User: The target is a Tudor domain-containing protein from Boreoeutheria, possibly a single domain of it.

Target sequence: MDEDMHYNKVEDVVGSHVEDAVTFWAQSINRNKDIMKIGCSLSEVCPHANSVFGNLDPKKIYGGLFSEDKCWYRCKVLKIISDEKCLVRYVDYGNTEILNRSDIVEIPLNLQFSSVAKKYRLWGLQIPSGQEVTQFDQGRTFLGSLIFEKEIKMRIKATYQDGTVIAQAEYGSVDI

Starting minibinder: MSREKAEEILRRLERRYEEFMRTYDPDDPEDRVLRDYLLRRMARWARRNYGEEWVEEYLSRLRR

A model of the two together, with the target as the first chain:
Amino acid sequence: MDEDMHYNKVEDVVGSHVEDAVTFWAQSINRNKDIMKIGCSLSEVCPHANSVFGNLDPKKIYGGLFSEDKCWYRCKVLKIISDEKCLVRYVDYGNTEILNRSDIVEIPLNLQFSSVAKKYRLWGLQIPSGQEVTQFDQGRTFLGSLIFEKEIKMRIKATYQDGTVIAQAEYGSVDI
Amino acid sequence: MSREKAEEILRRLERRYEEFMRTYDPDDPEDRVLRDYLLRRMARWARRNYGEEWVEEYLSRLRR
Repeated sequence: MDEDMHYNKVEDVVGSHVEDAVTFWAQSINRNKDIMKIGCSLSEVCPHANSVFGNLDPKKIYGGLFSEDKCWYRCKVLKIISDEKCLVRYVDYGNTEILNRSDIVEIPLNLQFSSVAKKYRLWGLQIPSGQEVTQFDQGRTFLGSLIFEKEIKMRIKATYQDGTVIAQAEYGSVDI
Repeated sequence: MSREKAEEILRRLERRYEEFMRTYDPDDPEDRVLRDYLLRRMARWARRNYGEEWVEEYLSRLRR
């Protein structure tokens, strides 16, 4: 009985990052204020925080200076590229970037809570026939055009142990 | 950075501002701080996109 409620629950989200043709990151519309609180707190603490010069902990959340808007966001280190460069993921959005170590700083314990964004994998995606000659980049670009900058209803079909949500994307009463 | 990218960044901020203002409580000090924070970010990008002379007019339209 309760499984039917979980399998067809609808979440209203806004896409934040497209990972591939069927995978993207999104934030619940109910979490908009939390995103603003995180950004506001980071803007107050990160300019005065210490850069990380020692071992980077892959489980720890840091502040990263995003190159596109020069604002601070919460991130995790995915890979050390060199002495000066790290690949990070912005955990509240899903996108990645190679940052200088000087742009990665320690943040207070009260900002170490779990990410706002979730990773979604599309179930049953229907793509117009003119896209059957799709390459990975073309499918990813098409998905971006559908999910960014608008609210999307996600009908949940499963949640994996890693937190990835398998869902059907709906816009109005029609599948994407 | 291209003008198109800078304008996209401002549009993303504007959408977040519109969503925040739907439940904005002017009697809540935290809401006032968050609104001011977002307005400062939007002002930075408006200045970059349109120049200093238009920033105050842009912001006045948002505060209504």

All structures here are computed, and every verdict on binding comes from a prediction about the interface, not from a measurement.

Round 1 changes the binder's A to T at position 6 and R to E at position 15. What happens?

Model: The pair is predicted to weaken binding sharply. R15, on the binder's first helix, packs against the target's E149 and forms a salt bridge with it, whereas E15 puts like charges together. Binder R12 picks up the bridge, but binder R16 loses its packing on target I35 and M36. Position 6 makes no steady contact either way, so the charge reversal is the likelier cause.

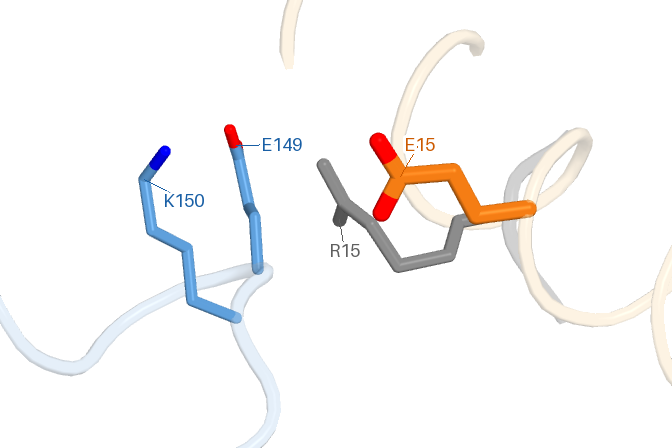
R to E at binder position 15 beside target E149 and K150, with old side chains gray, new ones orange and target residues blue in all close-ups. Only one of the repeated predictions is pictured each time, with dashes for its possible hydrogen bonds; the text counts only contacts that most of the models share.

User: Round 2 tries F to N at position 20 and Y to V at position 37. How does that fare?

Model: It underperforms badly in silico, and the model finds no reliable placement for the binder. In the baseline, F20 rests on target K33 and M36, while Y37, on the second helix, covers target G39 and C40 and hydrogen-bonds to the G39 backbone. Both replacements remove a broad aromatic ring, and either could be responsible.

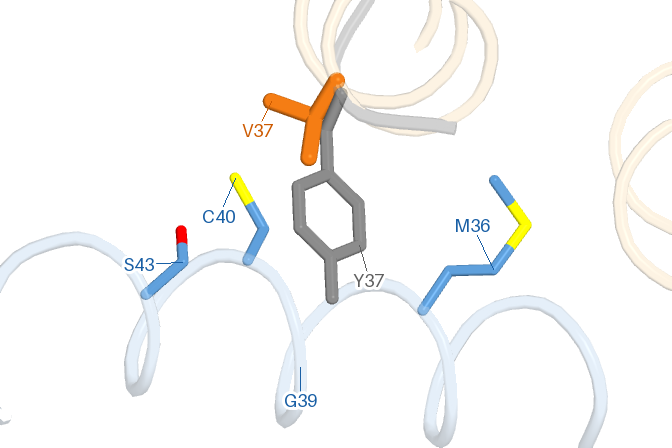
Y to V at binder position 37, overlaid on the earlier pose, with target M36, G39, C40 and S43.

User: What about round 3, with E to Q at position 8 and L to F at position 34?

Model: Binding is predicted to weaken greatly, and the pose becomes uncertain. Binder E8 has no steady partner, but L34 nestles against K33, M36, K37 and C40 on a target helix. A rigid ring may be too bulky there, though that replacement is not tested alone.

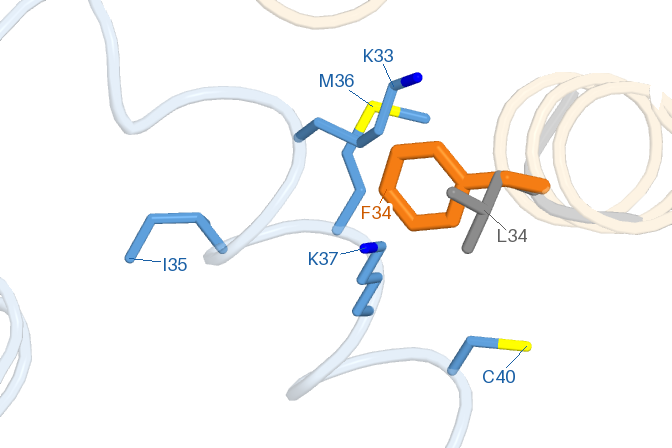
L to F at binder position 34, overlaid on the earlier pose, with target K33, I35, M36, K37 and C40.

User: Round 4 makes K to R at position 5 and L to F at position 38. What is the result?

Model: Predicted binding is essentially unchanged, so the baseline stays. R5 keeps the lysine's salt bridge with target E68, though not its packing, and F38 lies on target M36 as the leucine does. Preserving positive charge at one site and hydrophobicity at the other seems sufficient.

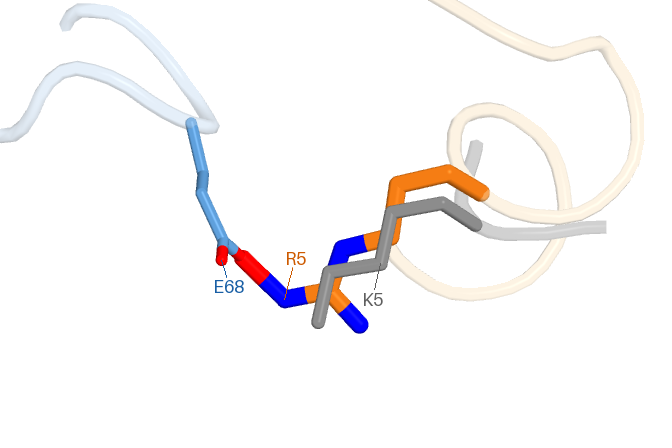
K to R at binder position 5, with target E68.

User: And F to Q at position 20 in round 5?

Model: This replacement alone is predicted to weaken binding severely. The baseline's packing of F20 on target K33 and M36 gives way to a complex the model cannot settle on. A polar amide is probably a poor substitute for a ring against methionine and the hydrocarbon stem of lysine.

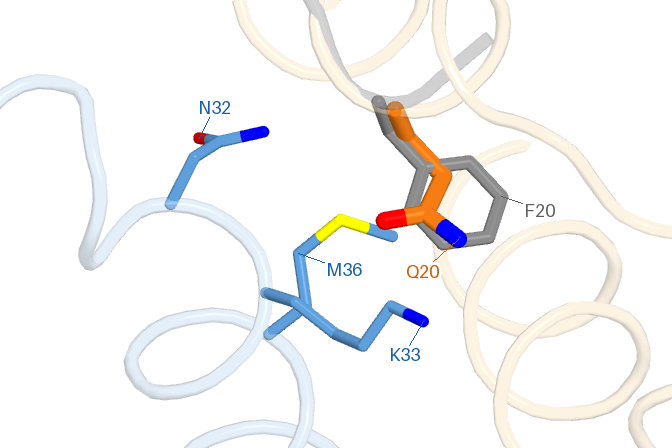
F to Q at binder position 20, overlaid on the earlier pose, with target N32, K33 and M36.

User: Round 6 brings E to R at position 30 and L to R at position 38. How does it compare?

Model: It underperforms the baseline by a wide margin in silico, with no trustworthy pose. Binder E30 pairs with target K37, which arginine would be expected to repel. L38 packs on target M36, where a charged group would likely fit poorly. The two effects cannot be separated.

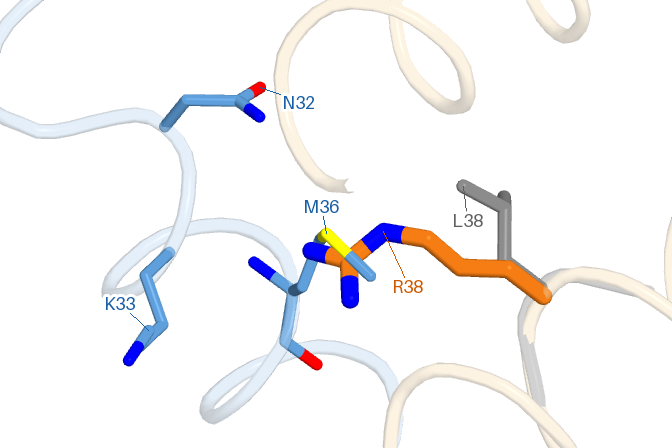
L to R at binder position 38, overlaid on the earlier pose, with target N32, K33 and M36.

User: In round 7, it is E to S at position 8 and I to S at position 9. What follows?

Model: The variant performs about level in silico and is not kept. I9's packing on target D69 disappears, as does binder K5's on target E68, and neither serine finds a steady partner. Binder R16 gains packing on target N32. The contact at position 9 appears dispensable.

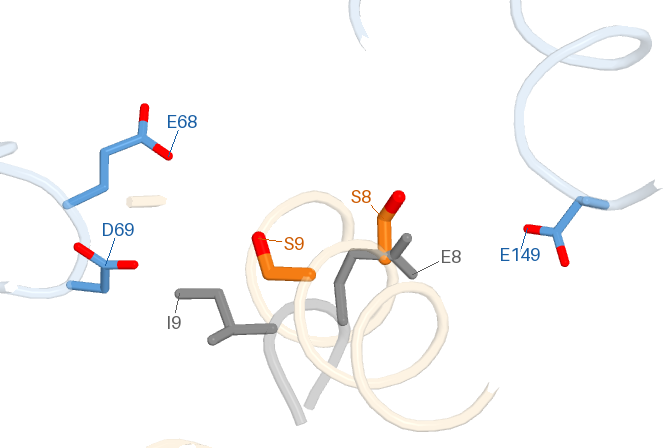
I to S at binder position 9 and E to S at position 8, with target E68, D69 and E149.

User: Round 8 is F to L at position 20. What do the predictions say?

Model: They point to much weaker binding. Leucine still touches target M36 but no longer packs on K33, and binder R15 loses its salt bridge to target E149. Hydrophobicity alone seems insufficient, and the ring's breadth may be what lets it cover both neighbors.

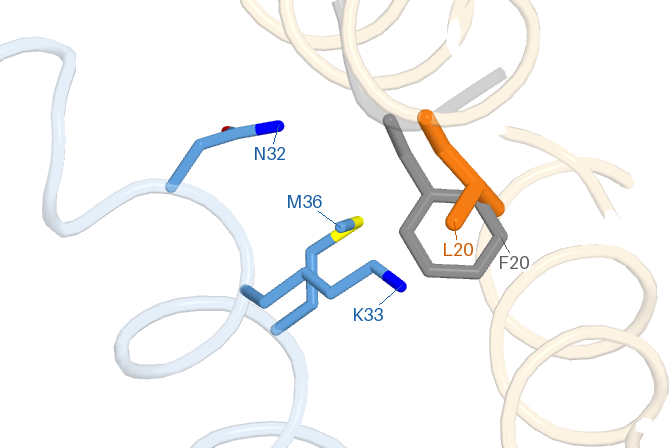
F to L at binder position 20, with target N32, K33 and M36.

User: Round 9 is W to F at position 45. How does it do?

Model: It is predicted to strengthen binding and becomes the baseline. Both rings pack on D69 in a target loop, and binder R48 now rests on target K70. The smaller ring may let the second helix settle closer. Some packing is lost elsewhere, including binder F20 on target M36, so the contacts explain the gain only partly.

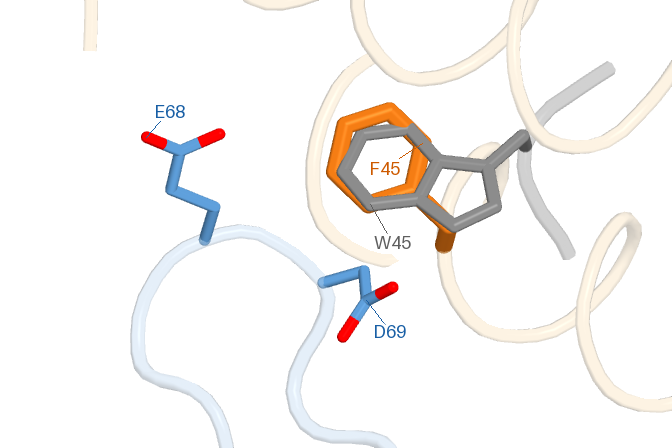
W to F at binder position 45, with target E68 and D69.

User: Round 10 adds R to K at position 12 and E to K at position 19. What comes of that?

Model: The pair underperforms the new baseline in silico. R12 forms a salt bridge with target E68, while K12 only grazes E149. E19 packs on target N32, while K19 just brushes V14 and N32. Binder R16 also loses its hydrogen bonds to target Q27 and N32 and its packing on M36. These losses plausibly add up, but neither replacement can be singled out.

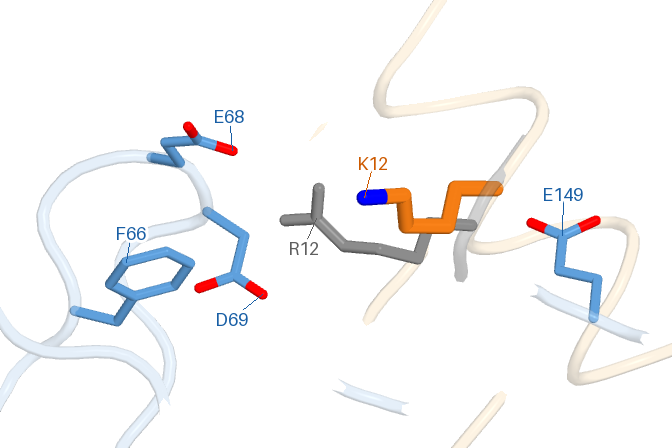
R to K at binder position 12, with target F66, E68, D69 and E149.

User: What of round 11, L to N at position 34 with R to K at position 48?

Model: A steep weakening of binding is predicted, and no dependable pose emerges. Asparagine offers a polar group where L34 packs among target K33, M36, K37 and C40. That looks more disruptive than swapping lysine for the R48 that touches target K70. With round 3, it suggests position 34 is sensitive to both shape and polarity, although both rounds include another replacement.

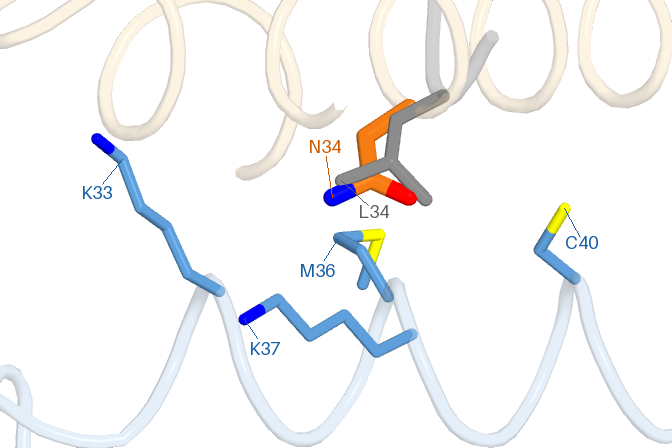
L to N at binder position 34, with target K33, M36, K37 and C40.

User: Round 12 combines F to W at position 20 and Y to R at position 37. Where does it land?

Model: It underperforms heavily in silico, and the binder's placement is unresolved. Tryptophan may be too large for F20's spot against target K33. Arginine lacks the ring that Y37 lays over target G39, C40 and S43, and may not reproduce its hydrogen bond to the backbone. Either could account for the result.

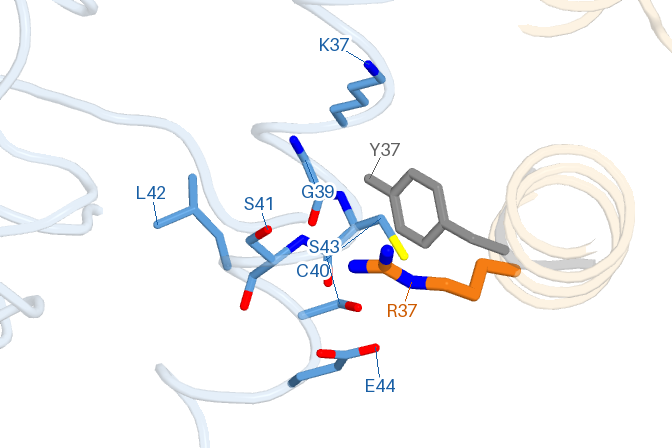
Y to R at binder position 37, overlaid on the earlier pose, with target K37 and G39 through E44.

User: Round 13 has R to E at position 16 and E to A at position 19. What is the outcome?

Model: This variant outperforms the baseline in silico and takes its place. R16 hydrogen-bonds to target Q27 and N32, whereas E16 packs on and hydrogen-bonds to target Y93, keeping the contact with M36. A carboxylate is a good acceptor for a tyrosine hydroxyl. A19 only skims target N32, where E19 packs, and binder F20 gains a backbone hydrogen bond to N32 and regains M36. The first helix may be seated better, but the credit belongs to the pair.

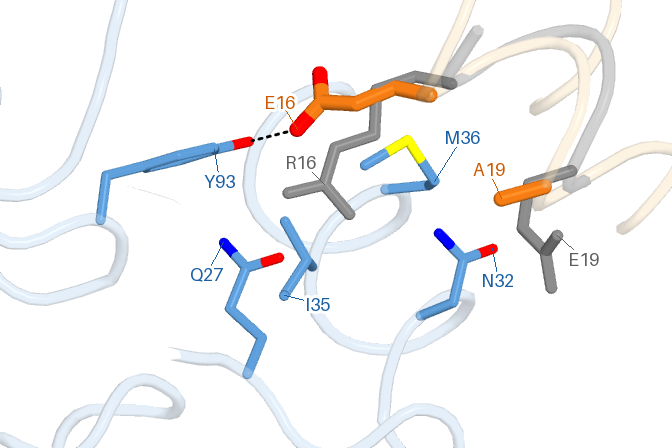
R to E at binder position 16 and E to A at position 19, with target Q27, N32, I35, M36 and Y93.

User: Round 14 applies F to L at position 20 to this baseline. What happens here?

Model: Binding is predicted to weaken, though less drastically than in round 8. L20 keeps target M36 but gives up K33 and the hydrogen bond involving N32. Binder E16 also loses target Y93, and binder L34 loses target C40, suggesting that the ring helps position both helices.

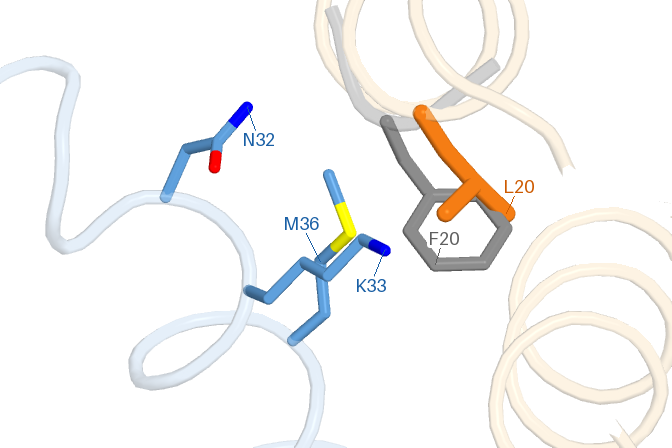
F to L at binder position 20, with target N32, K33 and M36.

User: How about E to R at position 8, in round 15?

Model: It makes no real difference in silico, and the baseline stands. Unlike the unpartnered E8, R8 forms a salt bridge with target E68. However, binder K5 loses its own bridge to E68, and F45 leaves target D69. The new bridge seems merely to substitute for the old.

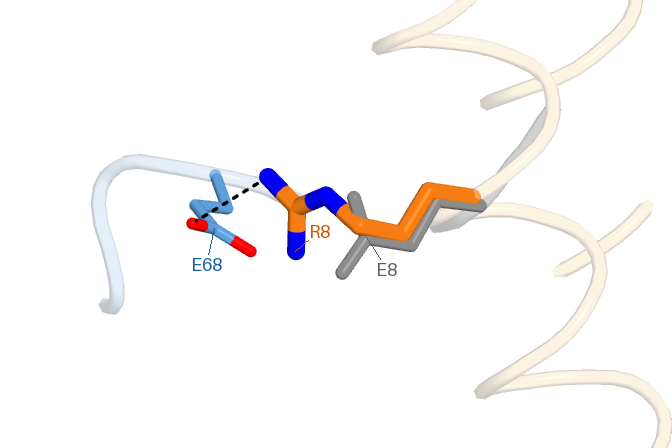
E to R at binder position 8, with target E68.

User: Round 16 pairs R to I at position 11 with F to L at position 20. How does that turn out?

Model: Together they underperform in silico. I11 makes no steady contact where R11 has a salt bridge with target E149. L20 again retains only target M36, and the binder loses the same contacts with target Y93 and C40 as in round 14. Since leucine alone gives a broadly similar setback, the cost of replacing R11 is unclear.

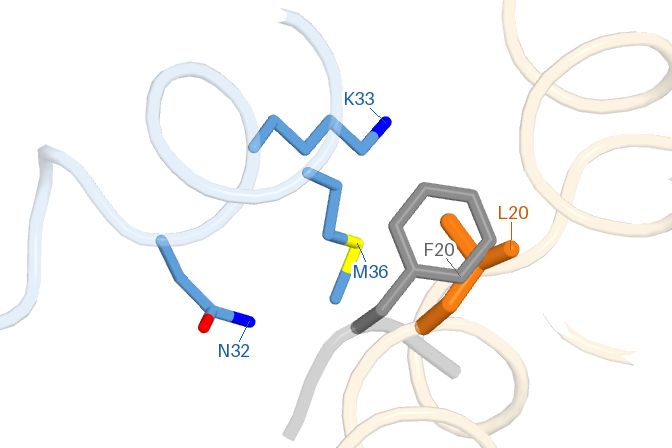
F to L at binder position 20, with target N32, K33 and M36.

User: Which design is best overall?

Model: The one from round 13, carrying W to F at position 45, R to E at position 16 and E to A at position 19. It far outperforms the start in silico, and its interface is modelled with confidence.

Final sequence: MSREKAEEILRRLEREYEAFMRTYDPDDPEDRVLRDYLLRRMARFARRNYGEEWVEEYLSRLRR

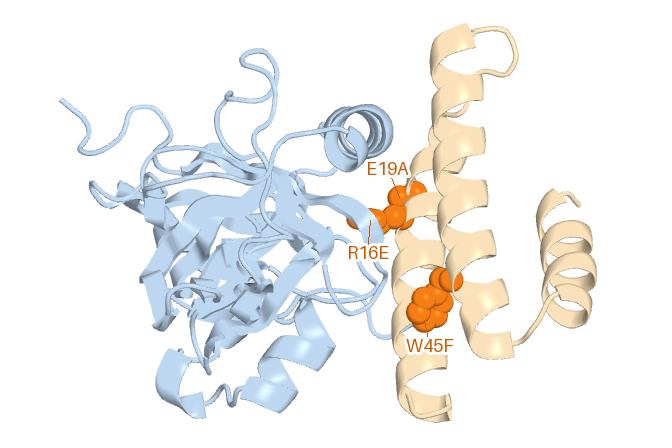
The whole final complex, with the target pale blue, the binder pale orange and side chains that differ from the start as orange spheres.

User: What does this target want from a binder?

Model: The predictions favor hydrophobic cover for the target helix around M36. Phenylalanine at binder position 20 has the clearest support. Leucine at 34 and tyrosine at 37 also look important, though that evidence comes from paired replacements, and position 38 appears to accept leucine or phenylalanine.

Around this core, the favored design matches charges. Binder E30 and D31 meet target K37 and K33, while binder K5, R12, R11 and R15 face the acidic E68, D69 and E149. The predictions also prefer phenylalanine to tryptophan at binder position 45, and glutamate at 16, reaching target Y93, together with alanine at 19. Binder positions 8 and 9 seem tolerant.

They argue against smaller or polar side chains at binder position 20 and, more tentatively, against bulk or polarity at 34, losing the tyrosine at 37, a charge at 38, and reversing the charges at 15 or 30.